# Binder side chains at the surface of a bacterial putative nucleic acid-binding protein

The target is a putative nucleic acid-binding protein from bacteria.

Target sequence: MNIIVDTSIVLAVALEEPEKTAIVEHTSGADISAPEVLTFEIGNALSAMCRRRQLSPEQVLAVHTVTQQIPIRLLSIDITGALNIALKFNIYAYDAYFLECAHTHGHPLMTLDRRMREVAAEMGIEVLE

Starting minibinder sequence: QNIYWLFEGADRETLETAAKLYKMLLERAEAEDEENGDDSEEARARRARLQEAYDYYMSLLAQ

Backbone model:
């Protein structure tokens, strides 16, 4: 079973958020995949957390190191297809990259973002709880 | 089953970084909870998860 995860899933695991146990259980024995942009999105999210004083600079660098060791298969995406999704559903392109990835590869999506879950359902993408 | 995603192929340096991370996060949570007087079940659970993560990586380093 292949599962597409977004940045929210990766960070919830790395930061030991309350959702981690359920995420690990639901991904047990699955192959974890994401679009290549995930690596940049992790950097953006960590930088934003540091600006909000949720993490120190040292903590940001350590979390980044931890996330790099998570075995995630990086997939190419169709940017035009993703832009069509972003325009149709009025969402940011970065969210659309994950939705396009799940749709094109026929894999379920796991995300903590409510809006992404809503758009995935409208697109017929299976959303893992 | 392994509930910590990091374990396959992790070298010792990575395990040390992970242990250090969770120690730092735990110490921060403890300080903030003490300063705010927060001893709720949610605060205790967060500290417990961070402690468990730290202990796990330390146990791997002890092997």
């Amino acid at each position: 079973m292949n599962i597409i995860v977004d940045t929210s899933i990766v960070l919830a695991v790395a930061l030991e958020e309350p959702e981690k146990t359920a995420i690990v259980e639901h991904t047990s024995g699955a192959d974890i995949s994401a679009p290549e942009v995930l690596t940049f999105e992790i950097g953006n999210a960590l930088s934003a957390m540091c600006r909000r004083r949720q993490l120190s600079p040292e903590q940001v660098l350590a979390v980044h190191t931890v996330t790099q060791q998570i075995p995630i298969r990086l997939l190419s995406i169709d940017i035009t297809g993703a832009l069509n999704i972003a325009l149709k559903f009025n969402i940011y392109a970065y969210d659309a990259y994950f939705l396009e990835c799940a749709h094109t590869h026929g894999h379920p999506l796991m995300t903590l973002d409510r809006r992404m879950r809503e758009v995935a359902a409208e697109m017929g993408i299976e959303v893992l709880e | 089953q392994n509930i910590y995603w990091l374990f396959e192929g992790a070298d010792r340096e990575t395990l040390e970084t992970a242990a250090k991370l969770y120690k730092m996060l735990l110490e921060r949570a403890e300080a903030e909870d003490e300063e705010n007087g927060d001893d709720s079940e949610e605060a205790r659970a967060r500290r417990a998860r961070l402690q468990e993560a730290y202990d796990y990586y330390m146990s791997l380093l002890a092997q």

All structures and binding effects described here are computed predictions, not measurements.

## The N-terminal loop and its surroundings

The first candidate, I3Q+L6Y+T17I+L50F, is predicted to stabilize the complex and becomes the best design so far. In the binder's N-terminal loop, Y6 packs against target V66 and I70, where leucine met V66 and Q69. Q3 only grazes target K20 and V24, having given up isoleucine's packing on V24. In helix 1, I17 offers a greasier side chain to the same target A62 and T65, while F50 in helix 2 still rests on target E16. Added nonpolar surface may help, but no single replacement can take the credit.

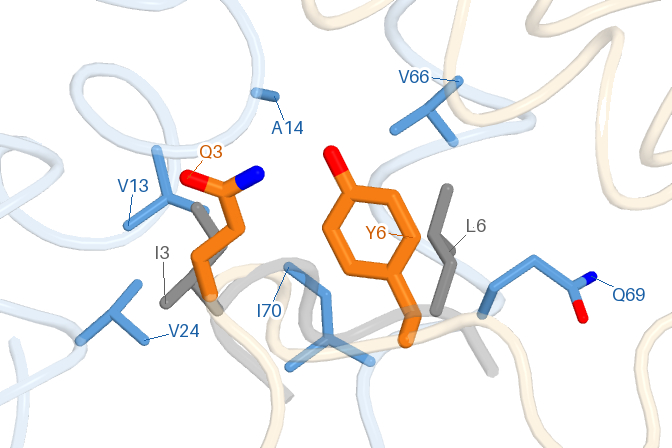
L6Y and I3Q near target V13, V24, V66 and I70, with old side chains gray, new ones orange and target residues blue. Here and below, any dashes link polar atoms that lie close in one sampled model; some don't hold up in repeat predictions, and the text doesn't count them.

Y4W+F50N leaves predicted stability about level with the best design so far and is not kept. Binder Y4 lay against target K20, whereas W4 reaches a hydrophobic group including target V13, I23, V24 and I70, and hydrogen-bonds to T27. However, binder W5 loses its contacts with target I23 and T27, and N50 hardly reaches target E16. The gains and losses may cancel.

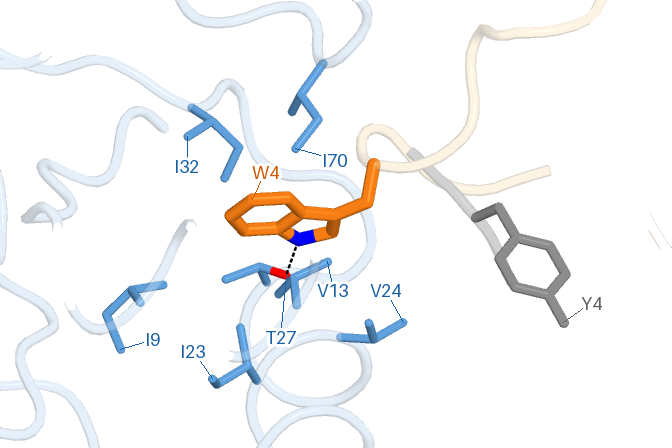
Y4W among target V13, I23, V24, T27 and I70, with the old binder laid onto the new pose.

With F7L alone, the complex is predicted to be far more stable, and this becomes the best design so far. Binder F7 had no steady partner, but L7 packs on target Q69. The surrounding loop adjusts too: Q1 and Q3 gain packing on target E25, T21 and V24, while W5 lets go of target V13, I23 and T27. The benefit may therefore come from how the whole loop settles.

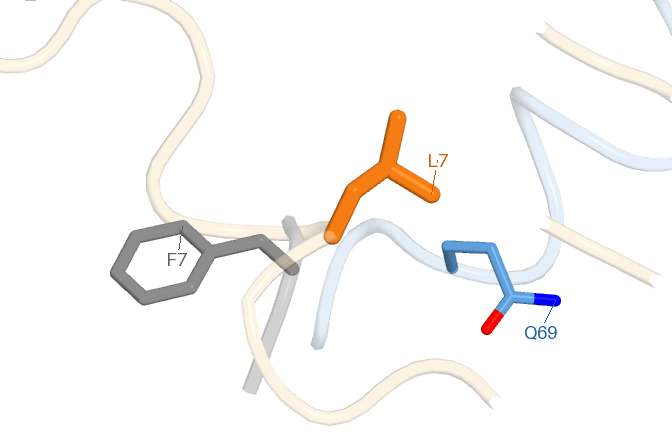
F7L beside target Q69.

## Helix 1 and the edges of the interface

I17Y+R49N is predicted to destabilize the complex severely and is dropped. Binder I17 sat on the small side chains of target A62 and T65, where a tyrosine ring may not fit. Binder R49 hydrogen-bonded to the backbone of target E16 and lay along E16, E17 and P18, a reach that asparagine lacks. The candidate has no reliable modelled pose, so these explanations rest on the old contacts.

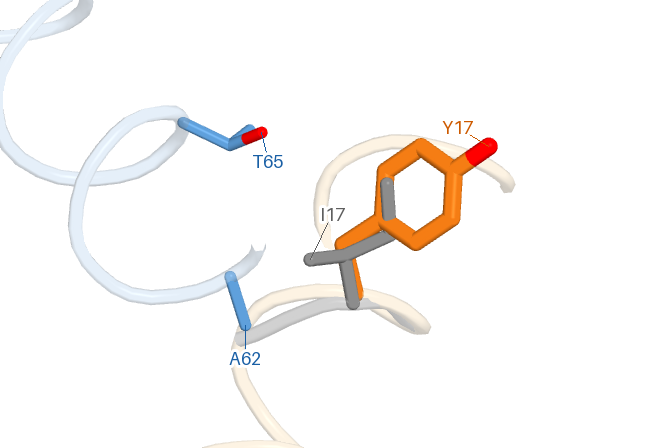
I17Y near target A62 and T65, with the variant laid onto the earlier pose.

A large predicted destabilization also rules out Q1I+M24K. Binder Q1 packed on target V24 and E25, but I1 finds no lasting partner. In helix 1, M24 lay against target E58 and Q59, whereas K24 only brushes Q59 and forms no salt bridge with E58. Binder N2 and Y4 pick up hydrogen bonds, but Q3 loses its hold on target K20, T21 and V24. A nearby opposite charge evidently does not guarantee an ion pair.

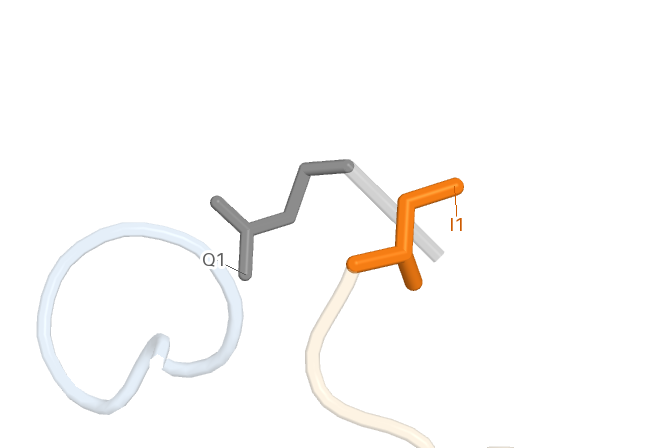
Q1I with the old binder laid onto the new pose and no target residue close enough to draw.

D11S+Y57L is predicted to stabilize the complex, and both replacements join the best design so far. Neither binder position, 11 in the loop or 57 in helix 2, contacts the target steadily before or after. Binder Q1 merely trades target E25 for S28. The contacts do not explain the gain, although an effect on the binder's own conformation is possible.

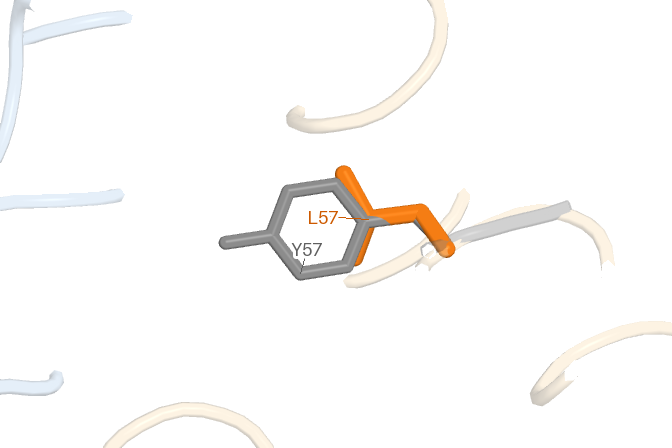
Y57L, with no target residue close enough to draw.

The next candidate, Q1M+W5I+I17W+K20H, is set aside with a strong predicted destabilization. No dependable pose emerges. Binder Q1 had packed on target V24 and S28, and W5 on target P71. Histidine, mostly uncharged at neutral pH, is a poor substitute in the salt bridge from binder K20 to target E58. Tryptophan at 17 again puts a large ring opposite target A62 and T65, though any of these changes could be responsible.

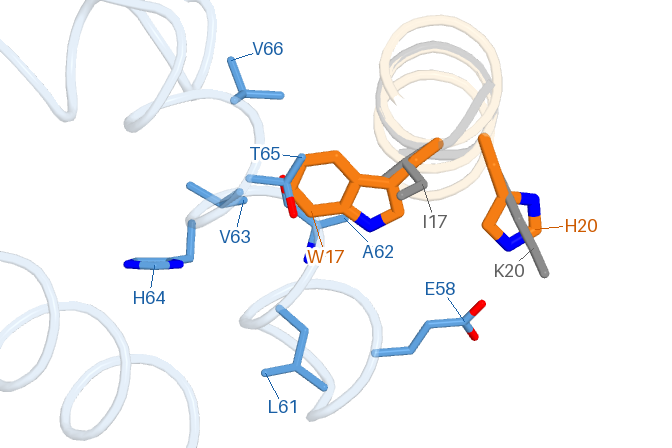
I17W and K20H near target E58, A62 and T65, with the variant laid onto the earlier pose.

## The loop and the C-terminal half of helix 1

L7F has essentially no predicted effect on stability, so leucine stays. Binder L7 packed on target Q69, and the restored phenylalanine now touches both V66 and Q69. This is a surprise after the large effect of F7L, but the background now includes D11S+Y57L, and F7 reaches the target as it previously did not. The value of a residue here seems to depend on its context.

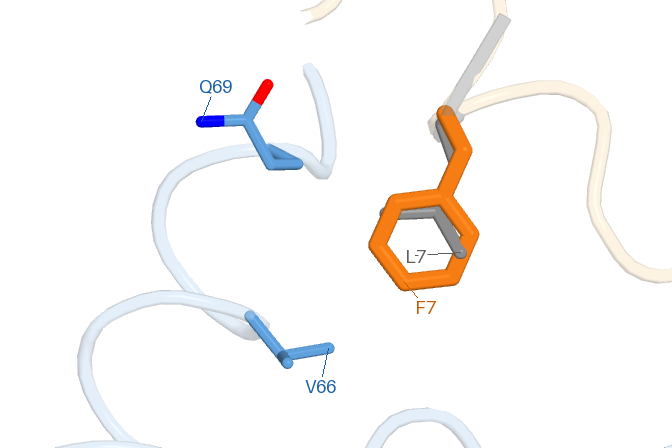
L7F beside target V66 and Q69.

R28W is predicted to destabilize the complex greatly and is rejected. From helix 1, binder R28 hydrogen-bonded to the backbone of target R53 and Q54 and to the side chain of Q59. W28 makes no steady contact, the pose shifts, and binder Y6 loses its packing on target K20. Arginine's long reach and fan of hydrogen-bond donors probably anchor this end of the interface in a way that an indole ring cannot.

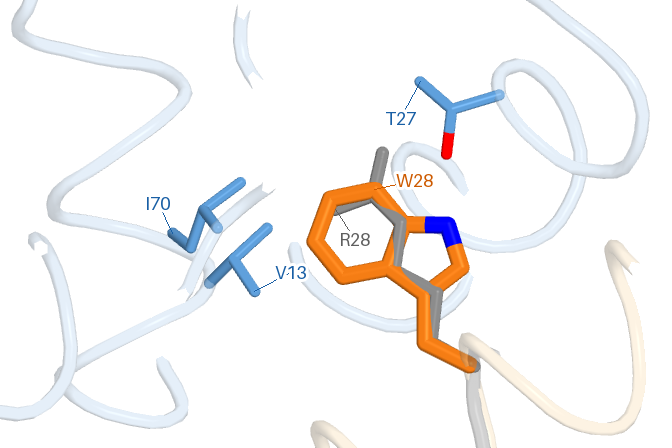
R28W with target V13, T27 and I70, the old binder laid onto the new pose.

For Y6H+L7F+M24L+A53S, the prediction is a much less stable complex, and none of these is kept. Binder Y6 had come to pack on target V13, K20, Q69 and I70, with a hydrogen bond to K20. The smaller H6 retains only Q69 and I70. F7 touches target V66 instead of Q69, and L24 keeps target E58 but loses Q59. In helix 2, S53 turns alanine's packing on target E16 into a hydrogen bond, which apparently cannot offset the losses. L7F was neutral alone, so suspicion falls on the other replacements or the combination.

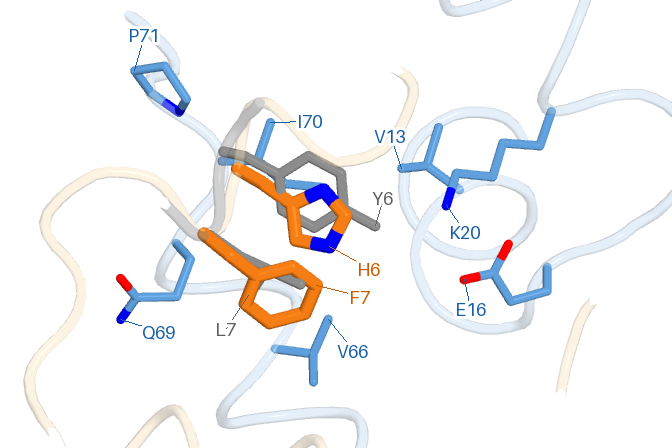
Y6H and L7F near target V13, K20, V66, Q69 and I70.

Q3V+Y6L+L21F+R28E is predicted to destabilize the complex sharply and is discarded. With no trustworthy pose, only the former contacts offer clues. Binder Q3 packed on target T21 and V24 and used its backbone to hydrogen-bond to K20. Leucine at 6 lacks tyrosine's hydroxyl, and phenylalanine may crowd the spot that binder L21 filled among target Q59, A62 and V63. Glutamate at 28 cannot donate arginine's hydrogen bonds to the target backbone.

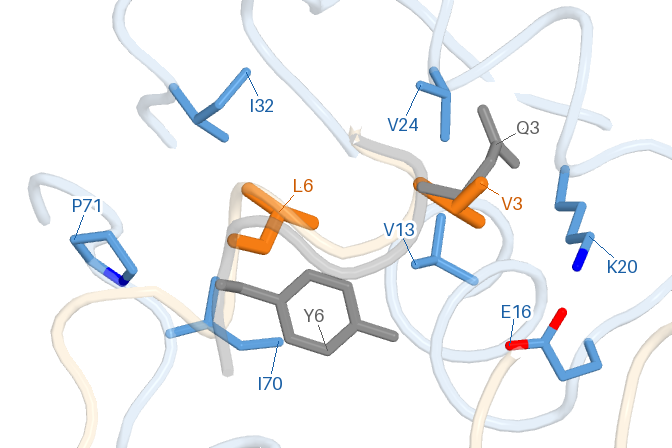
Y6L and Q3V near target V13, K20, V24 and I70.

On its own, L25Y brings a large predicted destabilization, so L25 remains. This helix 1 leucine only skimmed target L15, L55 and Q59, and tyrosine packs more fully on L15. Yet nearby binder R28 loses its hydrogen bond to the backbone of target R53 and its packing on Q54, while binder Q1 leaves target V24. The larger ring seems to gain its contact at the expense of more valuable ones.

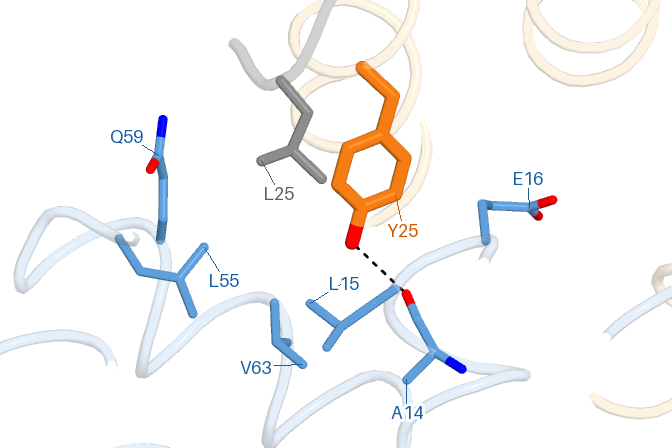
L25Y near target L15, L55 and Q59.

## Around target A14, E16 and Q59

L7I+A18V+Y22P+R49D is predicted to leave the complex far less stable and is not adopted. Its pose is unresolved. Binder L7 touched target Q69, and A18 lay just within reach of target V66. Binder Y22 hydrogen-bonded to the backbone of target A14 and packed on E16, and proline both removes that ring and tends to break a helix. Aspartate at 49 puts a negative charge where arginine faced the acidic target E16 and E17.

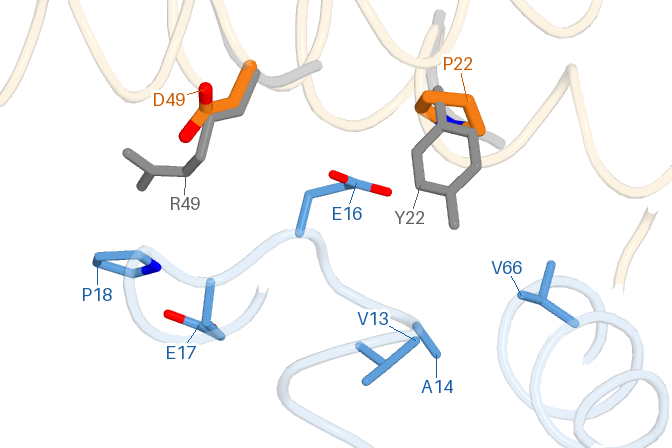
R49D and Y22P near target A14, E16, E17 and P18, with the variant laid onto the earlier pose.

Predicted stability falls steeply with Q3P+Y6L+R28Q+F50L, and the best design so far is unchanged. Binder P3 loses glutamine's backbone hydrogen bond and only glances off target K20 and V24. L6 packs on target I70 and P71 but no longer on V13, K20 or Q69. Q28 preserves the hydrogen bond to target Q59, though not those to the backbone of R53 and Q54. L50 still meets target E16, but binder R49 stops packing on E16 and E17. Several sites thin out together, so the cause cannot be narrowed down.

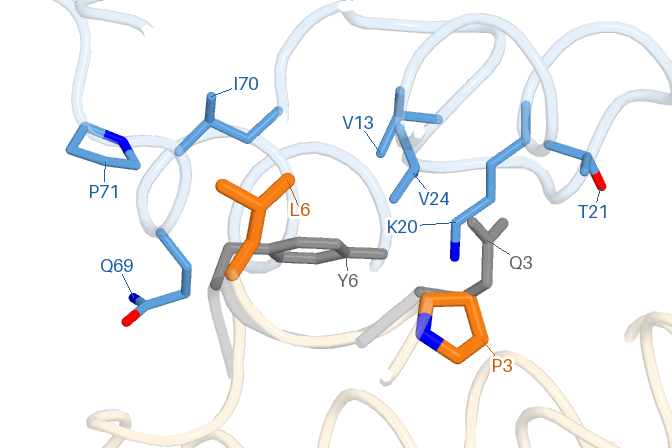
Y6L and Q3P near target V13, K20, V24, I70 and P71.

The single replacement Y22I is predicted to destabilize the complex drastically and is rejected. No convincing pose remains. Isoleucine is hydrophobic, but it has neither a hydroxyl for the backbone of target A14 nor a flat ring to lay against target E16. This helix 1 position probably needs tyrosine's combination of shape and hydrogen bonding.

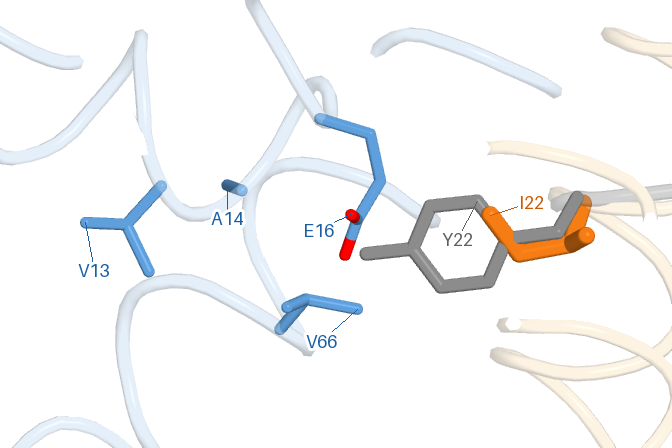
Y22I near target A14 and E16, with the variant laid onto the earlier pose.

A10T+Y22R+R28Q+R49W is dropped after another large predicted destabilization. The binder's placement is again uncertain. Loop residue A10 had only slight contact with target Q69, but binder Y22, R28 and R49 all hydrogen-bonded to the target backbone. Their replacements can donate hydrogen bonds too, though with different lengths and shapes. Backbone groups have little freedom to move, so the geometry of the donor probably matters.

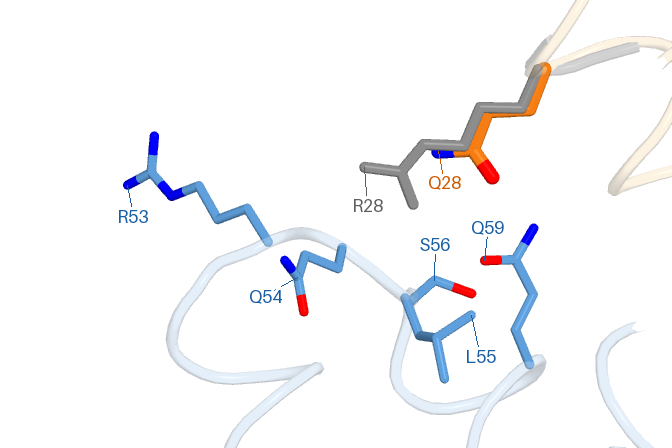
R28Q near target R53, Q54 and Q59, with the variant laid onto the earlier pose.

Y6H+T14D+L21M+M24R is predicted to make the complex much less stable and is not retained. No pose can be assigned with confidence. Histidine again shortens the binder side chain that spanned target V13, K20, Q69 and I70. In helix 1, charged residues replace T14, which packed on target Q69, and M24, which packed on target E58 and Q59. The more flexible M21 may fit target A62 and V63 less snugly than leucine, but the individual effects cannot be separated.

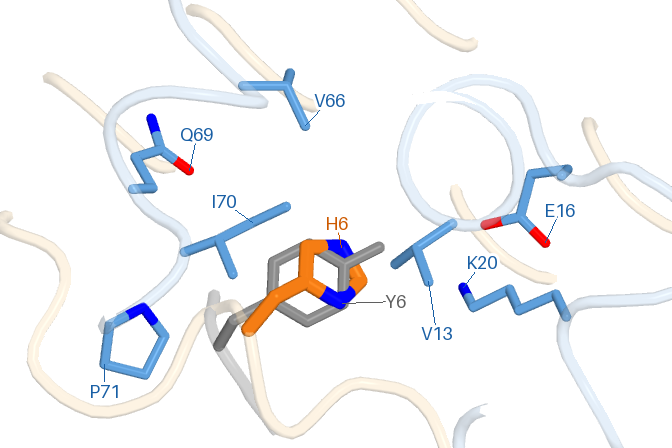
Y6H near target V13, K20, Q69 and I70.

## What this target wants from a binder

The best design overall carries I3Q+L6Y+F7L+D11S+T17I+L50F+Y57L. It is predicted to form a far more stable complex than the starting design, with a confidently modelled interface.

Final sequence: QNQYWYLEGASRETLEIAAKLYKMLLERAEAEDEENGDDSEEARARRARFQEAYDYLMSLLAQ

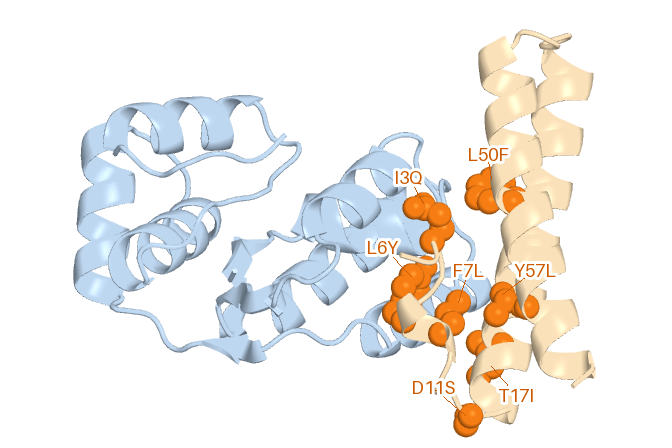
The whole final complex, with the target pale blue, the binder pale orange and side chains that differ from the start as orange spheres.

The predictions favor precisely placed hydrogen-bond donors facing the target backbone. The clearest cases, each tested alone, are binder Y22 at target A14 and binder R28 at target R53 and Q54. Binder R49 plays a similar part at target E16, and binder K20 pairs with target E58, though both were changed only alongside other residues.

For packing, the favored design uses medium-sized nonpolar side chains, binder I17, L21 and M24, along the target helix from E58 to T65, with F50 and A53 against target E16. In the loop, it has Q3 at target T21 and V24, and Y6 spanning target V13, K20 and I70. Position 7 accepts leucine or phenylalanine against target Q69 once S11 and L57 are present, a pair whose predicted benefit involves no steady contact of its own.

The predictions argue against isoleucine at binder position 22, tryptophan at 28 and tyrosine at 25. With less certainty, they also disfavor large rings at 17, positive charge at 24, smaller residues at 6 and loss of arginine at 49. Extra contacts appear worthwhile only when the existing anchors stay in place.